# Pairing a minibinder with the edge of a cupin sheet

How does a small protein grip a site that mixes exposed backbone, charged side chains and aromatic rings? It must replace the water around the polar groups while covering the nonpolar ones. That is the problem posed by our target, a bacterial cupin type-2 domain-containing protein.

The target sequence: MKKINENEVPAKFGTWGSRYLFNEPDFSAGSAELIPGKEIAEHMHDDEKEFFYFIKGTPLFKACGKEYRVSEGDAFLVEEGESHALINDTNGVIKINFVKMKIK

The starting minibinder, 84 residues long: MSRPLQLQRLDEYIKRERLPYNLIEGGGGEALLKDLRTGKIFELVEVEEEDLSDEEARLEAFFKNIKDSSDKISIKFEASKKNN

Modelled complex:
């Protein structure tokens, strides 16, 4: 059994960004906070599924040519090859949990 | 200086100088710089930093160079061979 608190991992950009809590051969998992105006750029992975759970805020999530105004508690499962982006166009900090499931 | 602190200071500099760029995160956790005028995205590579007292001068020089090249040549930082 492994345990970590997110405050033990610096966010990628100091005051915002992802925190990779577990980085295993077959998956990675963490949290991310985006301050206003910040993004996770549009991307896709041919060899990973990505789970997103929205803890705080109502950011814009783009996937598969569609736009979603997120509600807290929403979850998305992004399949391999599916393009997606996350944009904090709100005036507050948004927070997510994510899991990347790598295909062997 | 740690990379998260470097990136935080870069973002503060962009805001302070009102530069037409936004620092954003890539899908693998990469640091990306988006040119808001063109939509062009650059990947920020690690550069050697030996003296913290020169941080402002380095940032000033960096953005002067990127400005001069923006219309004719794609500007990429050299990518680290380290993959996430």
């Amino acid at each position: 059994m492994k345990k970590i608190n997110e405050n033990e991992v610096p966010a990628k950009f100091g005051t915002w960004g992802s925190r990779y809590l577990f980085n295993e051969p077959d998956f990675s998992a963490g949290s991310a906070e985006l301050i206003p105006g910040k993004e996770i750029a549009e991307h896709m992975h041919d060899d990973e599924k990505e789970f997103f759970y929205f803890i705080k805020g109502t950011p814009l999530f783009k996937a598969c040519g569609k736009e979603y105004r997120v509600s807290e508690g929403d979850a998305f499962l992004v399949e391999e090859g599916e393009s997606h982006a996350l944009i904090n166009d709100t005036n507050g900090v948004i927070k997510i949990n994510f899991v990347k499931m790598k295909i062997k | 200086m740690s990379r998260p602190l470097q990136l935080q200071r870069l973002d503060e500099y962009i805001k302070r100088e009102r530069l037409p760029y936004n620092l954003i995160e890539g899908g693998g956790g990469e640091a990306l710089l988006k040119d808001l005028r063109t939509g062009k995205i650059f990947e920020l590579v690690e550069v050697e930093e030996e003296d913290l007292s020169d941080e402002e001068a380095r940032l000033e020089a960096f953005f002067k160079n990127i400005k001069d090249s923006s219309d004719k040549i794609s500007i990429k930082f050299e990518a680290s061979k380290k993959n996430n």

Every structure and binding effect here is a computer prediction, not a measurement. Mutations are always in the binder, and each mutant is compared with the template, the best design so far.

## L to M at position 7, I to T at 24, E to D at 25

L7, in the first helix, rests on target F13. In the first strand, I24 meets target E39, while E25 touches target F13 and W16, hydrogen-bonds to S18 and pairs backbones with E39 and A41. Do these mutations hurt binding?

Yes, predicted binding falls. M7 keeps target F13, T24 adds A41, and D25 trades W16 for I40 and a salt bridge to K12. However, binder L23 loses its backbone bond to target K38, which may outweigh the gains.

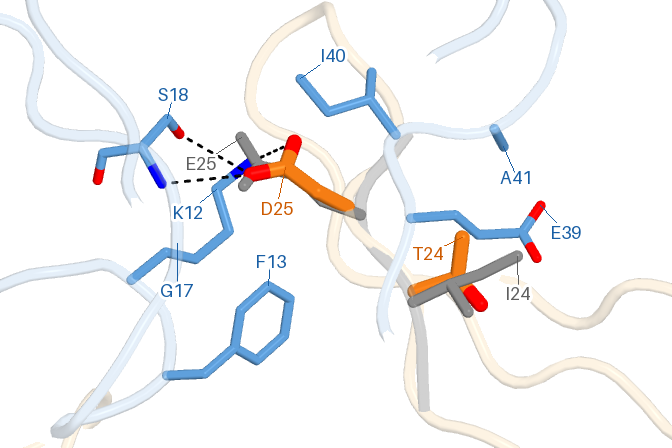
E to D at 25 and I to T at 24 near target K12, S18 and E39, with old side chains gray, new ones orange and target residues blue. Dashes in these pictures mark polar contacts in a single prediction; only those that persist from model to model count as bonds in the text.

## Q to Y at position 8, E to Q at 25

Helical Q8 lies against target T15, and E25 bonds to target S18. Does replacing them disrupt association?

Yes, modelled association weakens. Q25 preserves the hydrogen bonds, but Y8 leaves target T15 and only grazes F13. Either the lost packing or the lost charge could matter.

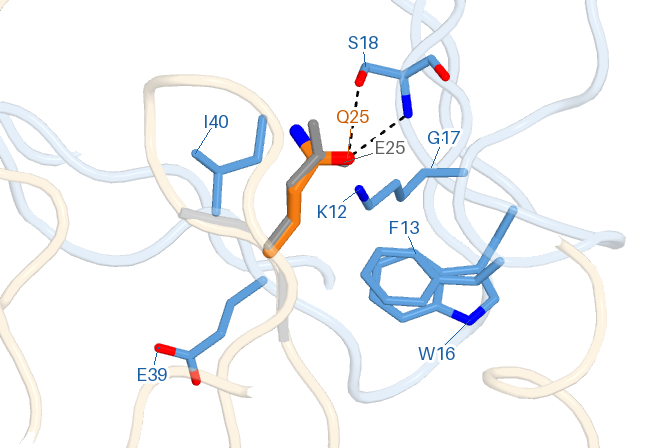
E to Q at 25 near target F13, W16 and S18.

## L to H at position 7, A to S at 31

Both L7 and the second strand's A31 touch target F13. Is this mutant an improvement?

No, it is a predicted regression. Both replacements still reach the ring, but polar groups probably suit its oily surface less well. Contacts with target T15 and W16 also disappear.

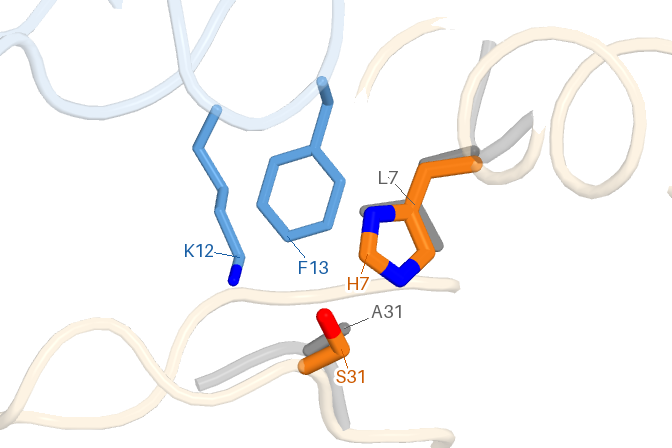
L to H at 7 and A to S at 31 beside target K12 and F13.

## L to I at position 7, K to R at 15, I to Q at 24

L7 covers target F13, I24 touches target E39, and helical K15 has no lasting partner. Does binding suffer?

Yes, predicted binding drops sharply. I7 keeps its contact and Q24 hydrogen-bonds to target E39, but R15 brings positive charge near target K38, which loses its bond to binder L23's backbone. Repulsion may contribute.

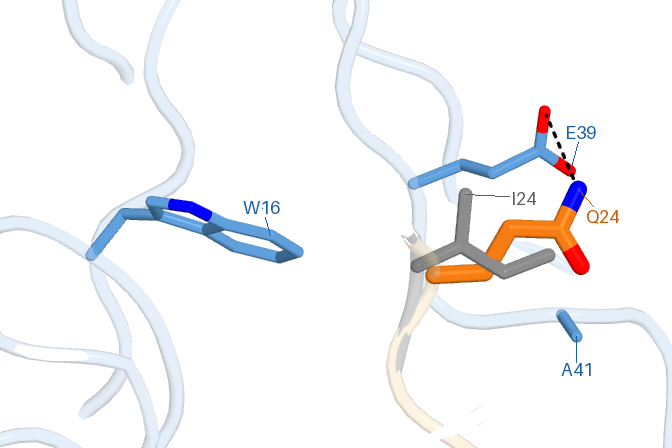
I to Q at 24 near target W16, E39 and A41.

## L to F at position 23, G to E at 27, G to M at 29

Strand residue L23 contacts target F13 and K38. The loop backbone at G27 bonds to target K100, and G29 skims target K12 and Y20. Is association disrupted?

Yes, severely, in the prediction. No reliable bound arrangement emerges, so contacts cannot explain why. Perhaps this turn needs glycine's small size and flexibility.

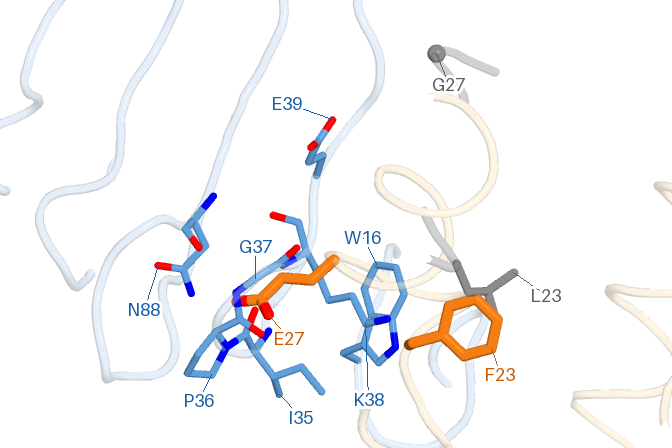
G to E at 27 and L to F at 23, overlaid on the template's pose near target W16, G37 and K38.

## E to V at position 25, A to M at 31

E25 bonds to target S18 and, like A31, touches target F13. Does this more hydrophobic mutant improve binding?

No, the computed regression is large. M31 stays on target F13, and V25 keeps the backbone pairing and touches target F13, W16 and I40, but loses S18. Valine may be too short to compensate for the missing hydrogen bonds, or M31 too bulky.

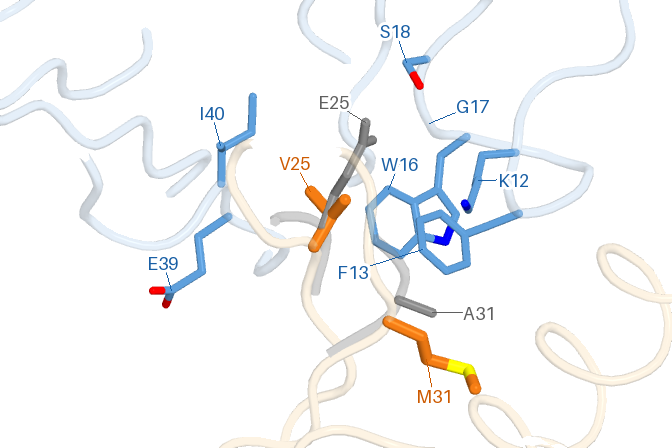
E to V at 25 and A to M at 31 near target F13, S18 and I40.

## D to F at position 11, I to R at 24, G to M at 29

Helical D11 forms a salt bridge with target K38, I24 meets target E39, and G29 brushes target K12 and Y20. Do the mutations hurt?

Yes, binding is expected to be much weaker, and the binder cannot be placed with confidence. Phenylalanine cannot form the salt bridge, one of several possible causes.

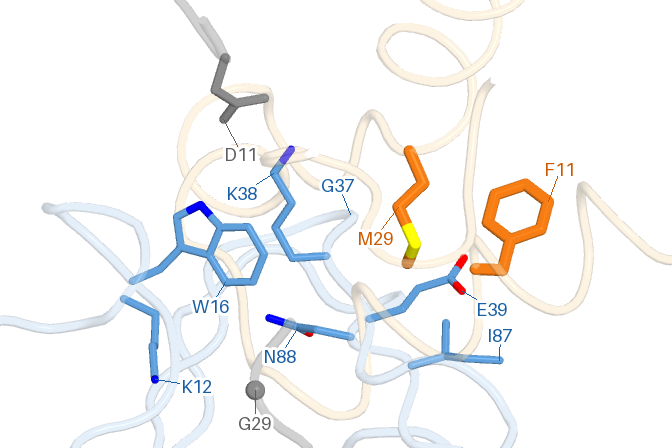
G to M at 29 and D to F at 11, overlaid on the template's pose near target K12, W16 and K38.

## E to F at position 25, G to H at 27, L to W at 32

E25 and G27 bond to target S18 and K100 respectively, while L32, in the second strand, just reaches target A41. Do three rings disrupt association?

Yes, predicted association is badly disrupted. The placement is uncertain, so crowding is only a plausible guess.

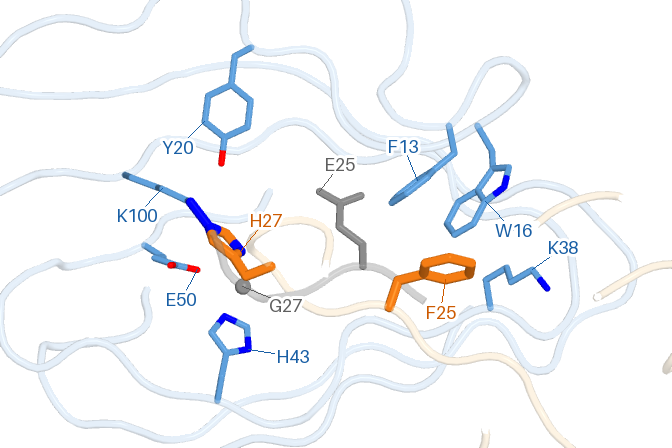
E to F at 25 and G to H at 27 with target F13, W16 and K100.

## L to K at position 7, I to F at 24

L7 and I24 lean on target F13 and E39 respectively. Does this mutant bind better?

No, it is predicted to bind far worse, with no dependable geometry. Lysine may put charge where nonpolar cover is needed, or phenylalanine may fit poorly along the strand.

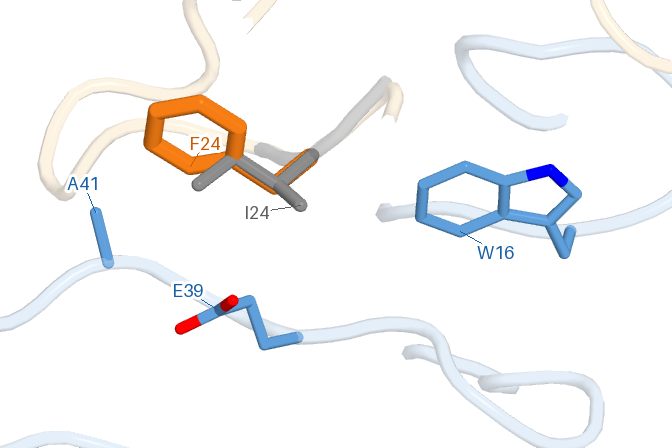
I to F at 24 with target W16, E39 and A41.

## E to M at position 25, A to P at 31, L to E at 32

E25 bonds to target S18 beside F13 and W16, A31 touches target F13, and L32 grazes target A41. Do these mutations hurt binding?

No, they help predicted binding, and this mutant becomes the template. M25 keeps the backbone pairing and nestles against target F13, W16, G17, S18 and I40. A flexible, uncharged chain plausibly fills this space without the cost of burying a carboxylate. P31 and E32 keep their predecessors' contacts, while binder P4 gains target K12 and Q8 loses target T15. No single mutation can claim the credit.

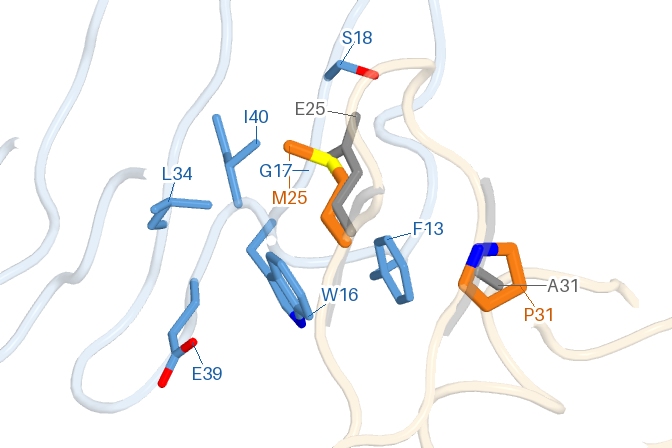
E to M at 25 and A to P at 31 near target F13, W16 and I40.

## G to D at position 26, I to F at 41

Binder G26 skims target I40 and A41, and binder I41, in the third strand, also brushes that alanine. Does enlarging them disrupt association?

Yes, modelled association deteriorates greatly, leaving no trustworthy complex. There may be little room beside the paired strands.

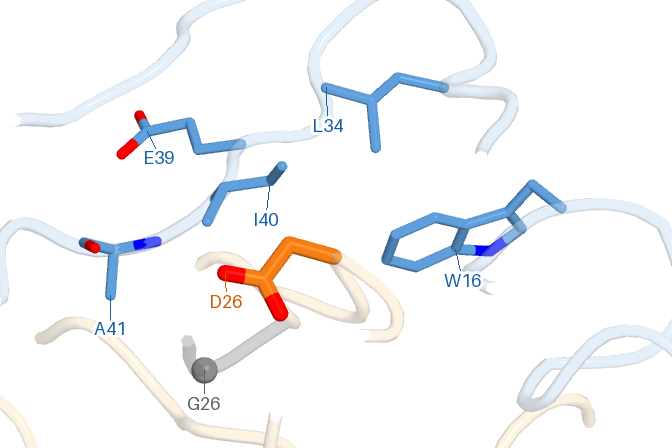
G to D at 26, overlaid on the template's pose near target I40 and A41.

## E to L at position 32, D to P at 51, E to D at 55

E32 lightly touches target A41, while binder D51, in a strand, and E55, in a loop, have no stable target partner. Is this an improvement?

No, it is a computed regression. The contacts are unchanged and offer no explanation, although proline could strain the strand.

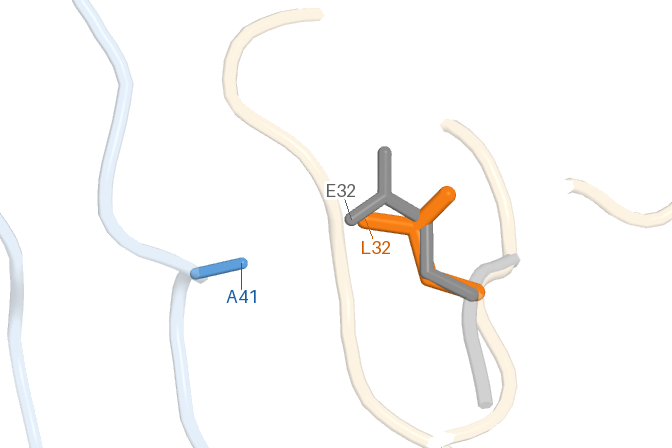
E to L at 32 beside target A41.

## M to L at position 1, E to L at 32, S to P at 69

E32 again grazes target A41, and the binder's loop residues M1 and S69 make no sustained contact. Does this combination hurt?

Yes, expected binding declines, though L32 makes the same faint contact. Two losses sharing this reversal suggest that glutamate is useful here, but neither isolates it.

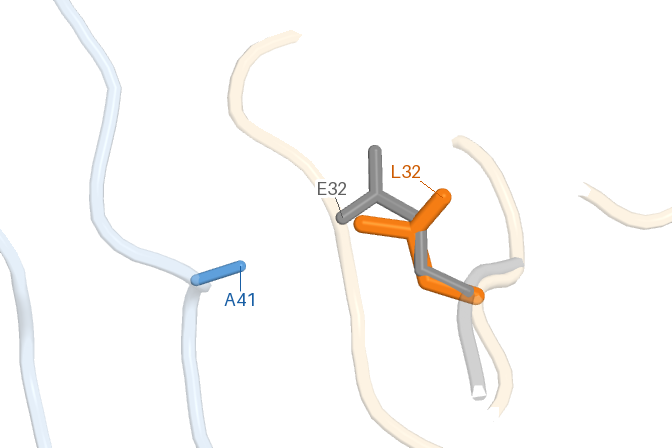
E to L at 32 next to target A41.

## A to F at position 61, K to N at 82

Neither A61, in the fourth strand, nor K82, in a loop, steadily touches the target. Does changing them disrupt association?

No, predicted association is promoted, and both mutations join the template. Neither new residue holds the target, so contacts do not explain the gain. An effect on the binder's own fold is possible.

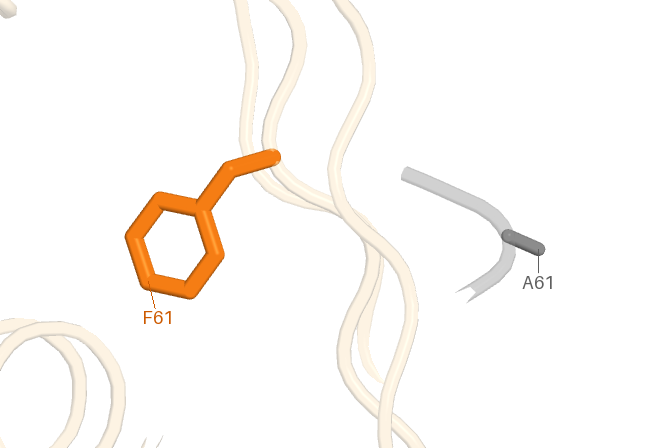
A to F at 61, with the old binder overlaid on the new pose and no target residue near enough to draw.

## P to Q at position 4, N to Y at 22, G to H at 27

Helical P4 touches target K12, strand residue N22 hydrogen-bonds to target G37 and K38, and G27 bonds to target K100. Is this mutant an improvement?

No, it is a large predicted regression without a credible bound structure. Disturbing both ends of the pairing strand may loosen it.

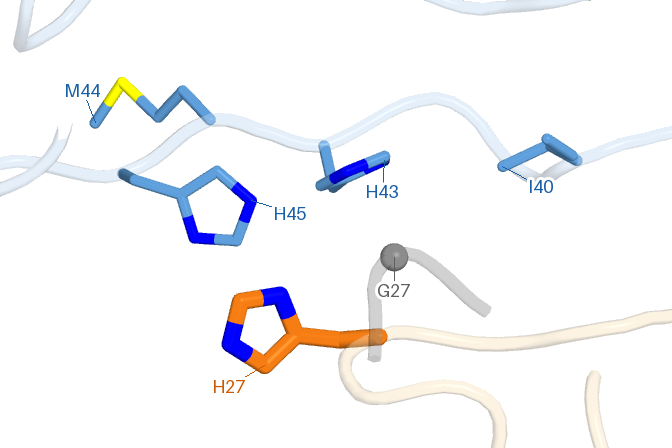
G to H at 27 with target I40, H43 and H45.

## L to I at position 7, D to E at 11, I to T at 24

L7 covers target F13, D11 pairs with target K38, and I24 now touches target E39 and A41. Do these mutations hurt binding?

Yes, computed binding falls steeply. I7 keeps target F13, E11 keeps the salt bridge and adds target W16, and T24 loses target A41. These shifts hardly explain so large a loss, though exact side-chain shape may matter.

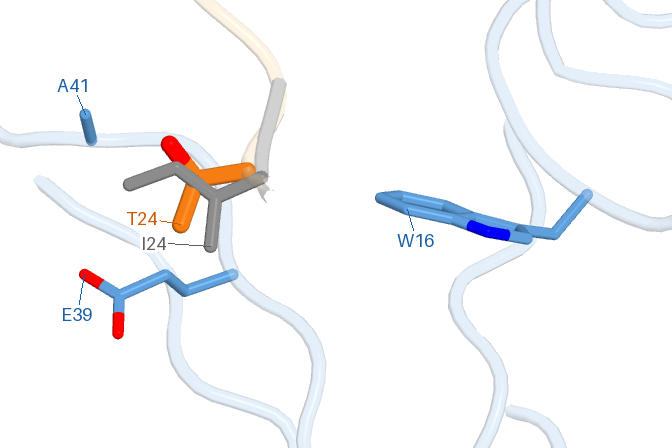
I to T at 24 near target W16, E39 and A41.

## P to Q at position 4, G to D at 28

P4 rests on target K12, and the loop backbone at G28 bonds to target Y20. Is association disrupted?

Yes, strongly, according to the prediction. Yet Q4 finds target F13 and G14, D28 keeps the backbone bond, and binder E30 gains a salt bridge to target K12. The cost may instead lie in backbone shapes that proline and glycine favor.

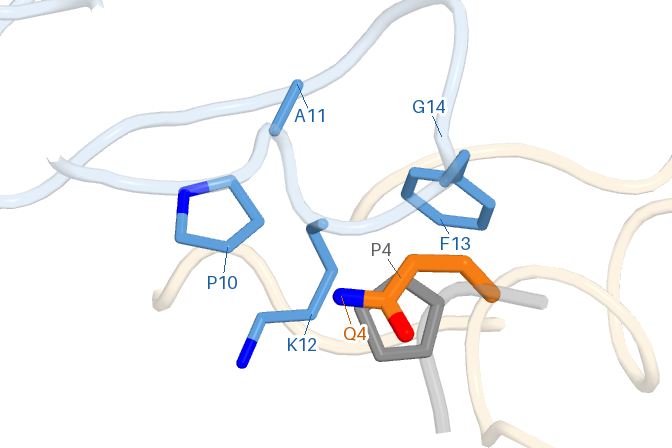
P to Q at 4 near target K12, F13 and G14.

## L to W at position 7, K to H at 34

L7 sits on target F13, and K34, in the second strand, forms a salt bridge with target E39. Does this mutant improve binding?

No, predicted binding is far poorer, and the binder's position is unresolved. Tryptophan may be too large, and mostly neutral histidine would replace lysine's charge poorly.

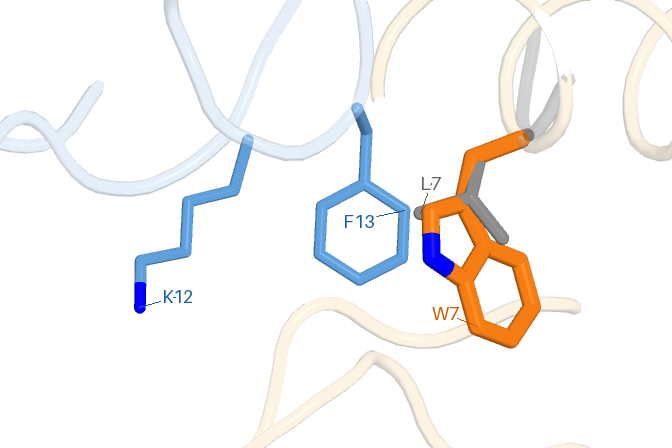
L to W at 7, overlaid on the template's pose beside target K12 and F13.

## What this target wants from a binder

The best design carries M25, P31, E32, F61 and N82. It is predicted to bind far better than the start, with a confidently modelled interface.

Its sequence: MSRPLQLQRLDEYIKRERLPYNLIMGGGGEPELKDLRTGKIFELVEVEEEDLSDEEARLEFFFKNIKDSSDKISIKFEASKNNN

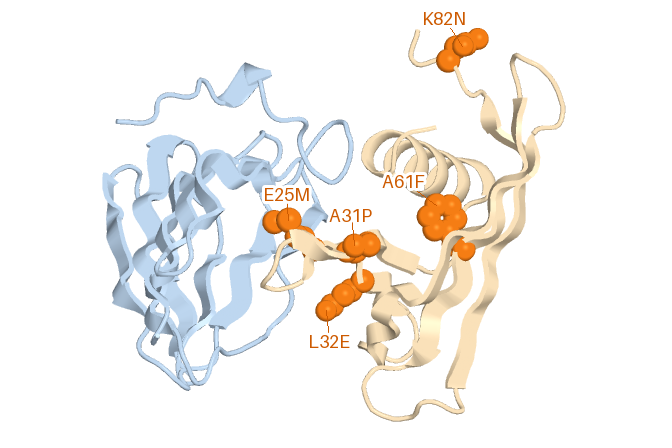
The final complex, with the target pale blue, the binder pale orange and side chains that differ from the start as orange spheres.

The predictions favor a binder strand, positions 22 to 25, hydrogen-bonded along target G37 to A41, with asparagine at 22, leucine at 23, isoleucine at 24 and flexible, nonpolar methionine at 25. Binder L7, L23, M25 and P31 surround target F13, while an acid at 11 and a base at 34 complement target K38 and E39. Binder P4 and Q8 cover target K12 and T15, and the glycine-rich turn offers its backbone to target Y20 and K100. E32, F61 and N82 accompany gains that their contacts do not explain.

The predictions disfavor polar or oversized residues at 7, added side chains at 26 to 29, removal of either salt bridge, and positive charge near target K38. Because the mutations come in groups, each preference remains an inference.